Designing a minibinder against an Oxalobacteraceae ester cyclase

How does a small helical protein grip a surface that is greasy in one place and charged in the next? This site on an ester cyclase from Oxalobacteraceae mixes nonpolar side chains with lysine, arginine, glutamate and the exposed backbone of loops. A binder must cover the greasy parts without leaving polar groups short of partners.

The target sequence, possibly one domain of the protein: MRAIDNVARNKAVVRKLYEECFNQANLALLDELIAPDFVGSKGEQGPREFAATVVSVQTGFPGVQFRIEDLFGEGDRIAVRWTFTAAHGGPFAGVPPSNVQVTQQGNVIYQLRDGQIIRAWLQLDRLGVLQQIGVMPPSFAAPRPVAVAA

The starting binder, 93 residues long: SRRLAALGYSLEELMEEFLTELPALEKRAKELAKEYKDADDDDERDEVELEMAEFVEEAFDFYEEYFPVFHGDEELAKRFNERSYEVYDILFN

Computed backbone of the complex, before any changes:
């Protein structure tokens, strides 16, 4: 049982997830990194359902490279803030490829057990991606400019 | 959906289920597009825009449940993507 270096070990698992699994399209690593009893933010269960989300992004944005902007942890939790910039080169959310460059940011808390991810809480701006690839008007759902009081 | 694929339903049966559920989304898209066009002032229009944004998120979640099912079959993926795109076209155009 290793208690002393759990944060360092867990950071390495999360870093491997992005740098080796996602960025190199090596989905076979998910069986190593994701626990069989994993549950995701939207109820995804296990490594196979985790993989489906990654495949969706990789299909819509071929060659996508996630950059880790922040990575820190406490206890069995690791927080990561990532970004990517990629061309919309494949179908995504039903939208045909537009070849527009897209920038996306995500914030995720991972919970780990014995070097495997058992929970993920992801937050990202989905509508922002759809706006960038031209599905909805740029001003749609955006806050209206604040009027200057006279 | 992923759930039905896990239960052993064929790809063809899953496509039929997708196509059976899709008309409800299309109907709602048409209703929202009409409400947007018919809005009488900026407050009403803003309310409809928020409903349209919420609908787009719901449609996204619905498509993501089916995308992995059809991803590995070129013809089914093409049909899935085309039908999914039509909903956005109805909503915004």
């Amino acid at each position: 049982m290793r208690a002393i270096d759990n944060v360092a070990r867990n950071k390495a698992v999360v870093r491997k997830l992005y740098e080796e699994c996602f960025n190199q399209a090596n989905l076979a690593l998910l069986d190593e990194l994701i626990a069989p009893d994993f549950v995701g933010s939207k109820g995804e269960q296990g490594p196979r359902e985790f993989a489906a989300t990654v495949v969706s992004v990789q299909t819509g944005f071929p060659g996508v490279q996630f950059r880790i902007e922040d990575l820190f942890g406490e206890g069995d939790r690791i927080a990561v803030r990532w970004t990517f910039t990629a061309a919309h080169g494949g179908p995504f959310a039903g939208v045909p490829p537009s070849n527009v460059q897209v920038t996306q940011q995500g914030n995720v808390i991972y919970q780990l057990r014995d070097g495997q991810i058992i929970r993920a809480w992801l937050q990202l701006d989905r509508l922002g991606v759809l706006q960038q690839i031209g599905v909805m008007p740029p001003s749609f759902a955006a806050p209206r400019p604040v009027a200057v009081a006279a | 959906s992923r759930r039905l694929a896990a239960l052993g339903y064929s790809l063809e049966e899953l496509m039929e289920e997708f196509l059976t559920e899709l008309p409800a989304l299309e109907k709602r898209a048409k209703e929202l597009a009409k409400e947007y066009k018919d809005a009488d002032d900026d407050d009403e229009r803003d309310e409809v825009e928020l409903e349209m944004a919420e609908f787009v998120e719901e449609a996204f979640d619905f498509y993501e449940e089916y995308f992995p099912v059809f991803h590995g079959d070129e013809e089914l993926a093409k049909r899935f993507n085309e039908r999914s795109y039509e909903v956005y076209d109805i909503l915004f155009n």

All structures and binding changes here are predicted, not measured. Each candidate mutates the incumbent, the best design so far, and is compared with it.

How does Phe60Asp rate as a change to binding? Very harmful, most likely, so the incumbent stays. The binder's Phe60, on helix 3, rests against target Phe92, Ala93 and Arg126. With aspartate, no reliable binding arrangement emerges. An acid might seem a natural partner for arginine, but it probably cannot replace the nonpolar cover the ring provides.

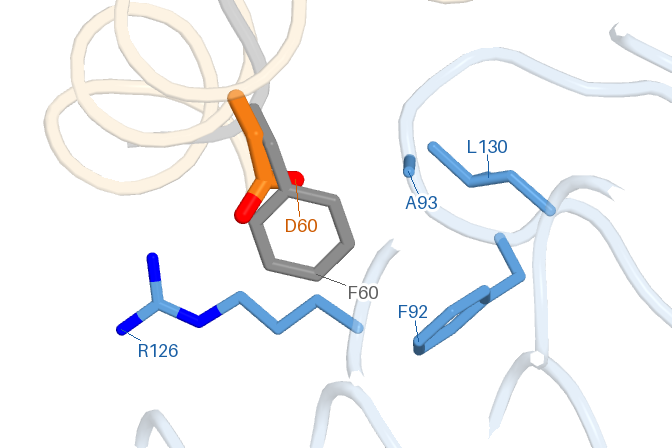
Phe60Asp, laid onto the earlier design's pose near target Phe92, Ala93, Arg126 and Leu130, with the old side chain gray, the new one orange and target residues blue. Dashes in these pictures mark polar contacts in a single prediction; the discussion ignores those that don't recur across predictions.

Is there any binding benefit from Tyr88Gln + Phe92Leu? None; the pair is a predicted liability and is dropped. On binder helix 4, Tyr88 hydrogen-bonds to the target's Ala93 backbone and touches Val95 and Val135, while glutamine reaches only Gly94. The binder's Phe92 spans target Val135, Met136, Pro137 and Phe140, while leucine keeps only Val135. Lost nonpolar contact is a plausible cause, though neither mutation can be blamed alone.

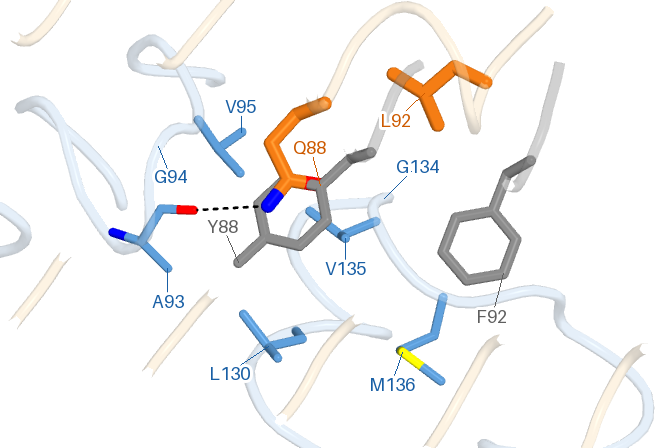
Tyr88Gln + Phe92Leu near target Ala93, Gly94, Val95, Val135 and Met136.

Does the Tyr88Lys variant lose affinity for the target? No, predicted affinity is about preserved, and the incumbent remains. Lysine gives up the bond to target Ala93 and the contact with Val135, but still lies against Val95, presumably using its hydrocarbon stem. Meanwhile, binder Val56 picks up target Val135. An aromatic ring at 88 appears dispensable.

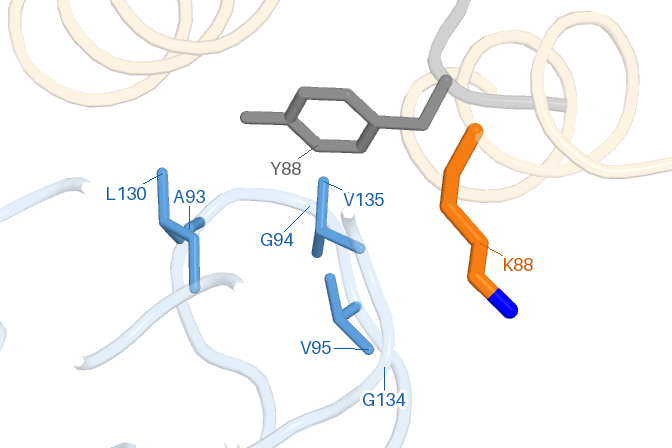
Tyr88Lys near target Ala93, Val95 and Val135.

How should we rate Glu49Lys? Beneficial, most likely, and it becomes the incumbent. The binder's Glu49, on helix 3, leans on target Phe140. Lysine keeps that contact and adds a hydrogen bond to the Ser139 backbone, something a charged glutamate cannot donate to a carbonyl. That may help, although other contacts shift too: binder Phe60 gains target Leu130, and binder Asp46 loses its salt bridge to target Arg144.

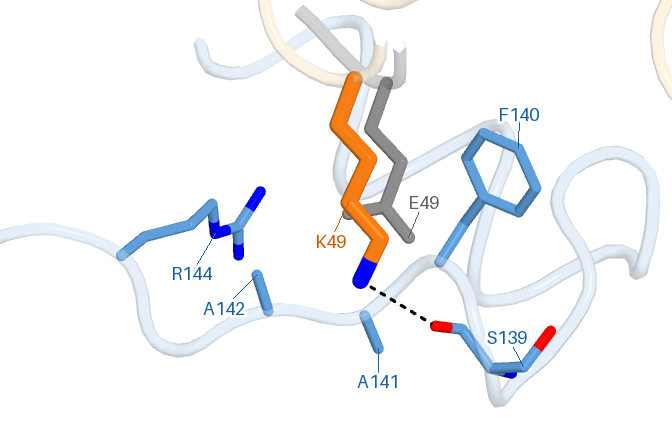
Glu49Lys near target Ser139, Phe140 and Arg144.

Does Phe67His bring any benefit? No, it is predicted to weaken binding and is set aside. The binder's Phe67, on helix 3, covers Val55, Ser56 and Thr59 of a target helix. Histidine keeps Thr59 and touches Pro91, but leaves Val55 and Ser56. The smaller, more polar ring is probably a poorer cover for this patch.

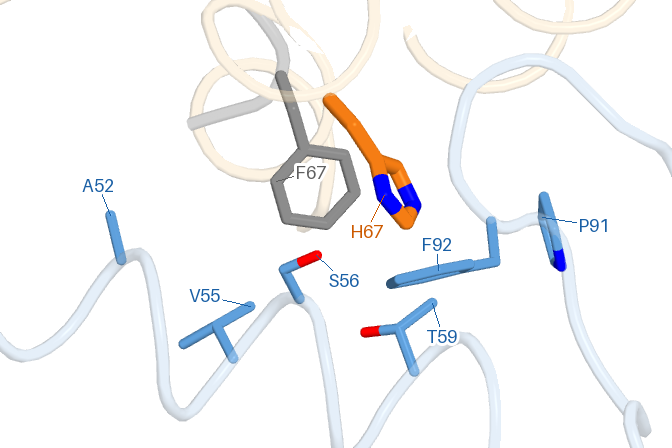
Phe67His near target Val55, Ser56, Thr59 and Pro91.

Does Ala6Arg cost affinity? No, it gains predicted affinity and is carried forward. Alanine, on binder helix 1, makes no lasting contact. Arginine is long enough to lie along target Gln45 and form a salt bridge with target Glu49. The binder's Arg2 also pairs with that glutamate and hydrogen-bonds to the target's Lys42 backbone, so helix 1 seems better anchored.

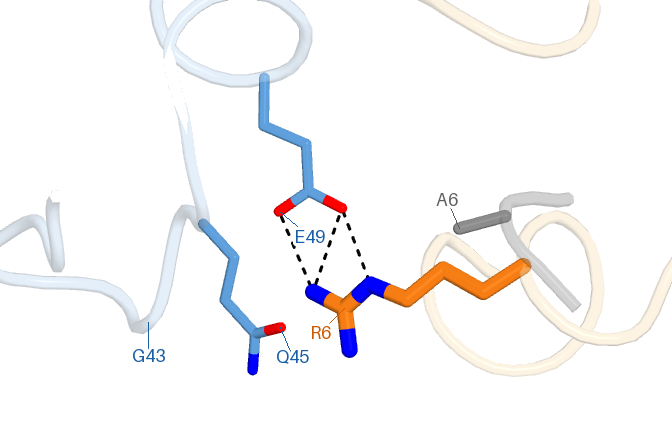
Ala6Arg near target Gly43, Gln45 and Glu49.

What is the verdict on Glu64Met? Strongly harmful, by prediction, and the incumbent holds. The binder's Glu64, on helix 3, hydrogen-bonds to target Ser56. Methionine loses that bond and touches Ala93 instead. A modest greasy contact apparently cannot repay the loss of a polar partner here.

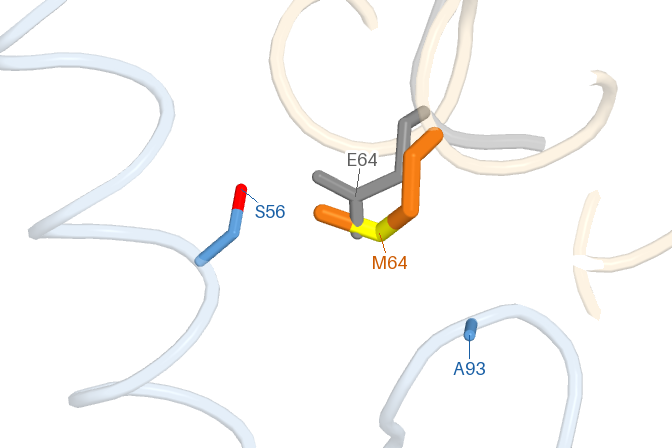
Glu64Met near target Ser56 and Ala93.

Is anything gained from Phe92Tyr? No, it is a large predicted liability and is discarded. At binder position 92, tyrosine still meets target Met136, Pro137 and Phe140, but loses Val135. That small change hardly explains so large a drop. One possibility is that the added hydroxyl crowds this nonpolar patch or sheds water without finding a partner.

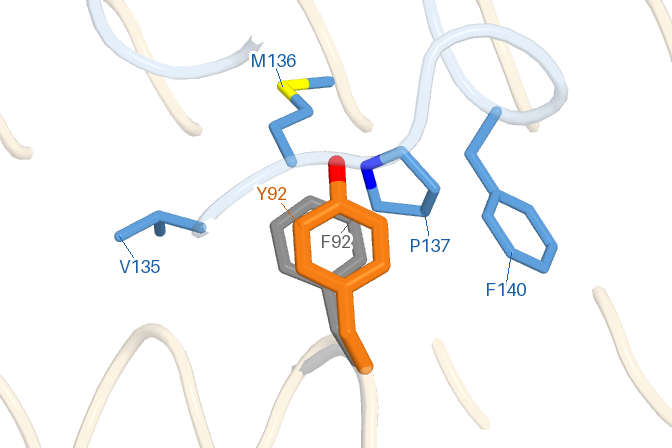
Phe92Tyr near target Val135, Met136, Pro137 and Phe140.

Does the Tyr63Phe variant lose affinity? Yes, a great deal of predicted affinity, so tyrosine stays. In the incumbent, Tyr63 on binder helix 3 sits against target Ala93 and Gly94, whereas phenylalanine only grazes Ala93. Binder Arg2 also loses its bond to the target's Lys42 backbone. The hydroxyl may help seat the ring beside the loop, but no hydrogen bond from it is seen in this incumbent.

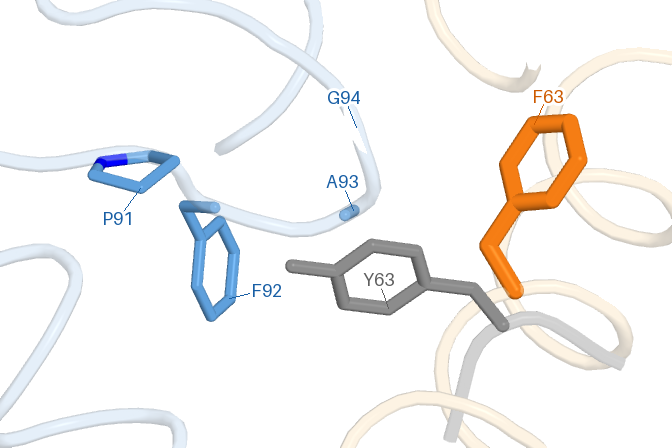
Tyr63Phe near target Pro91, Phe92, Ala93 and Gly94.

How does Met52Ile + Phe60Leu rate? Beneficial, most likely, and the pair enters the incumbent. On binder helix 3, isoleucine touches target Phe140 just as methionine does. Leucine at 60 leaves target Phe92 and Ala93 and sits against Arg126 and Leu130. The backbone of binder Glu57 gains a hydrogen bond to Arg126, while binder Tyr63 draws back from the target loop. A smaller side chain at 60 may let the helix settle better, but this candidate cannot divide the credit.

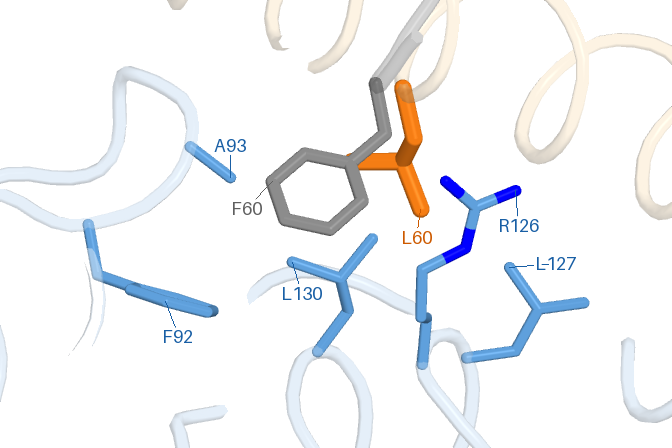
Phe60Leu near target Phe92, Ala93, Arg126, Leu127 and Leu130.

Is there any benefit from Arg6Ala + Lys49Glu? No benefit and no harm are predicted, so the incumbent keeps Arg6 and Lys49. Binder position 6 loses its hold on target Gly43, Gln45 and Glu49, and binder position 49 loses Ser139 while keeping Phe140. Undoing both earlier gains costs little, which the contacts do not explain. Their value may depend on the rest of the interface.

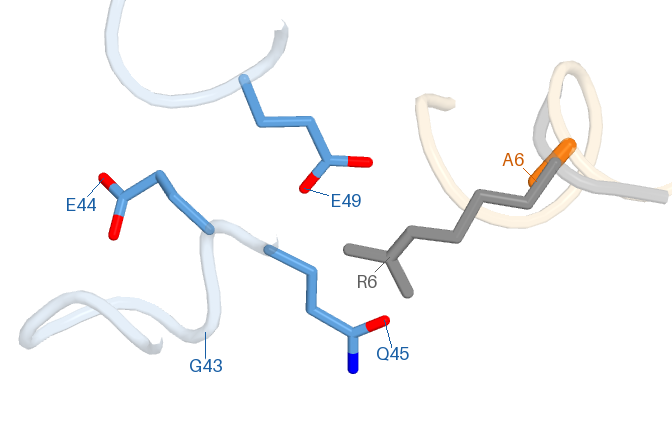
Arg6Ala near target Gly43, Glu44, Gln45 and Glu49.

Does His71Met give up affinity? No, computed affinity is about the same, and histidine is retained. At the end of binder helix 3, His71 touches target Val55. Methionine reaches Ala52 as well, but binder Phe67 loses Val55, so the changes may simply offset each other.

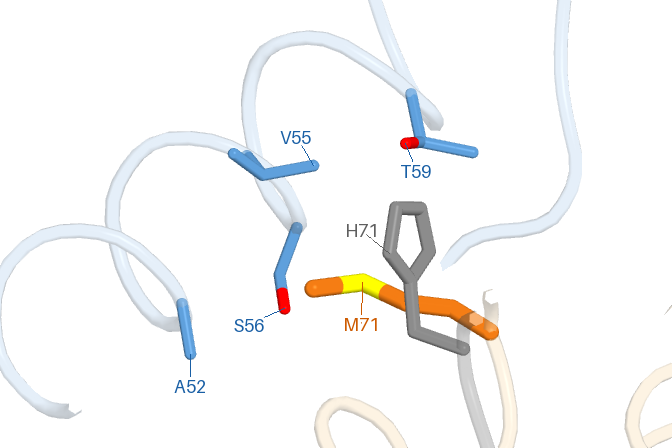
His71Met near target Ala52, Val55, Ser56 and Thr59.

How would you rate Gly72Asn? Neutral, most likely, and it is not adopted. Position 72 lies in a binder loop where neither residue keeps contact with the target, which fits the result. Binder Arg2 loses its bond to the target's Lys42 backbone at no evident cost.

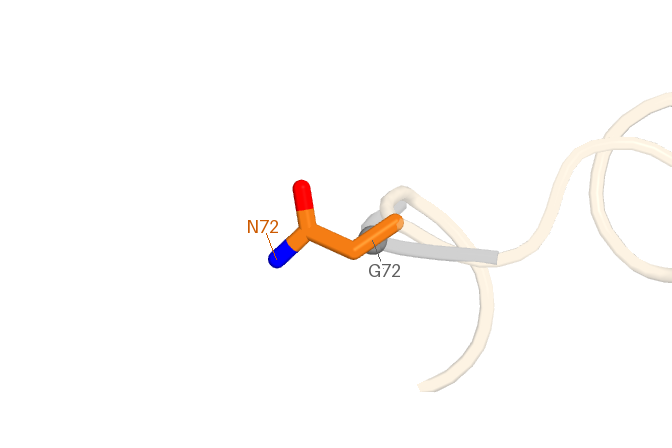
Gly72Asn, with no target residue close enough to be drawn.

Does binding benefit from Leu60Phe? No, it is a major predicted liability, and leucine stays. The restored ring keeps target Arg126 and Leu130 and regains Phe92 and Ala93. Yet binder Glu57 loses its backbone hydrogen bond to Arg126, and binder Glu64 loses its salt bridge to that same arginine. Because only position 60 changes, this supports leucine's part in the earlier gain. The bulkier ring touches more but seems to disrupt the polar pairing next door.

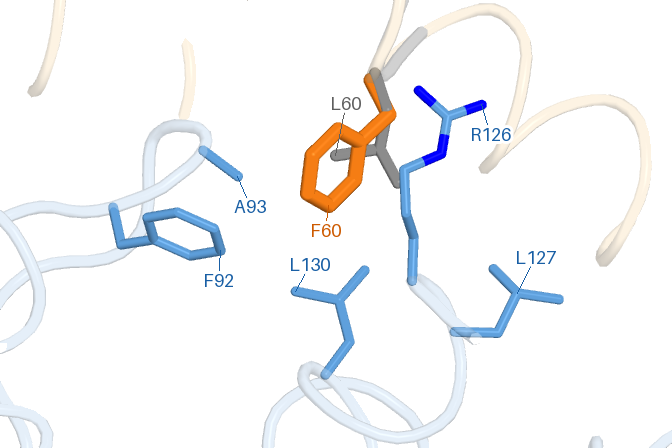
Leu60Phe near target Phe92, Ala93, Arg126, Leu127 and Leu130.

Does the Arg6Tyr + Tyr63Leu variant lose affinity? Yes, it is modelled as weaker, and the incumbent stands. Tyrosine at binder position 6 keeps none of arginine's contacts with target Gly43, Gln45 and Glu49, and binder Arg2 loses its salt bridge to that glutamate. Leucine at 63 merely brushes target Ala93, as tyrosine now does. Since Arg6 was removed earlier, alongside Lys49, without clear harm, position 63 is a suspect, but neither mutation is isolated.

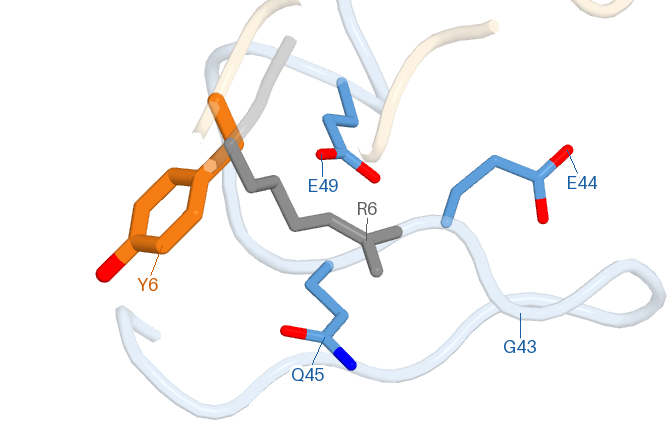
Arg6Tyr near target Gly43, Glu44, Gln45 and Glu49.

Where does Glu64Asp + Asn81Asp rate? Neutral, most likely, leaving the incumbent in place. The binder's Glu64 now forms salt bridges with target Lys42 and Arg126, and the shorter aspartate keeps only Arg126. On binder helix 4, position 81 touches target Gly94 either way. Binder Tyr63 gains a hydrogen bond to the target's Gly94 backbone, while Tyr88 loses its bond to Ala93. Keeping an acid at 64 seems to matter more than its length.

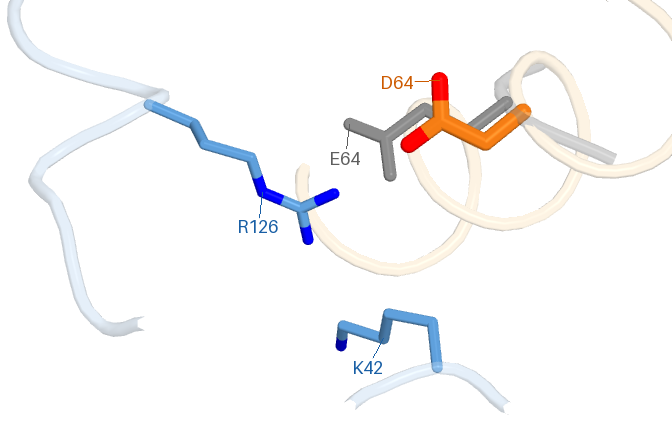
Glu64Asp near target Lys42 and Arg126.

The best design overall carries Ala6Arg + Glu49Lys + Met52Ile + Phe60Leu. It is predicted to bind far better than the start, with a confidently modelled interface.

Its sequence: SRRLARLGYSLEELMEEFLTELPALEKRAKELAKEYKDADDDDERDEVKLEIAEFVEEALDFYEEYFPVFHGDEELAKRFNERSYEVYDILFN

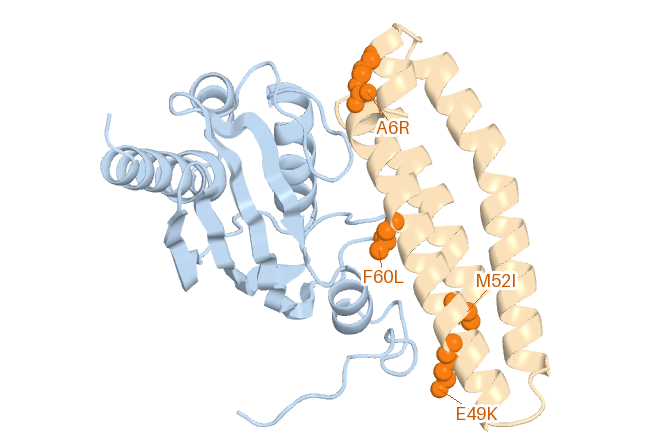
The final complex, with the target pale blue, the binder pale orange and side chains that differ from the start as orange spheres.

So what does this target want? The predictions favor a binder whose helix 3 combines well-fitted nonpolar side chains with acids. Leucine suits binder position 60, against target Arg126 and Leu130, and an acid suits 64, joining binder Glu57 and Asp61 around Arg126. They favor phenylalanine at binder position 67, over target Val55 and Ser56, and at 92, against target Met136, Pro137 and Phe140. Tyrosine is preferred at 63, for reasons the contacts leave unclear.

Arginine at binder position 6 and lysine at 49 offer predicted gains, though they appear jointly dispensable once Ile52 and Leu60 are present. Positions 71, 72 and 88 tolerate methionine, asparagine and lysine, respectively. The predictions argue against aspartate or a return to phenylalanine at 60, methionine at 64, histidine at 67, phenylalanine at 63 and tyrosine at 92. Above all, they favor covering the target's greasy surface in a way that leaves its Arg126 well paired.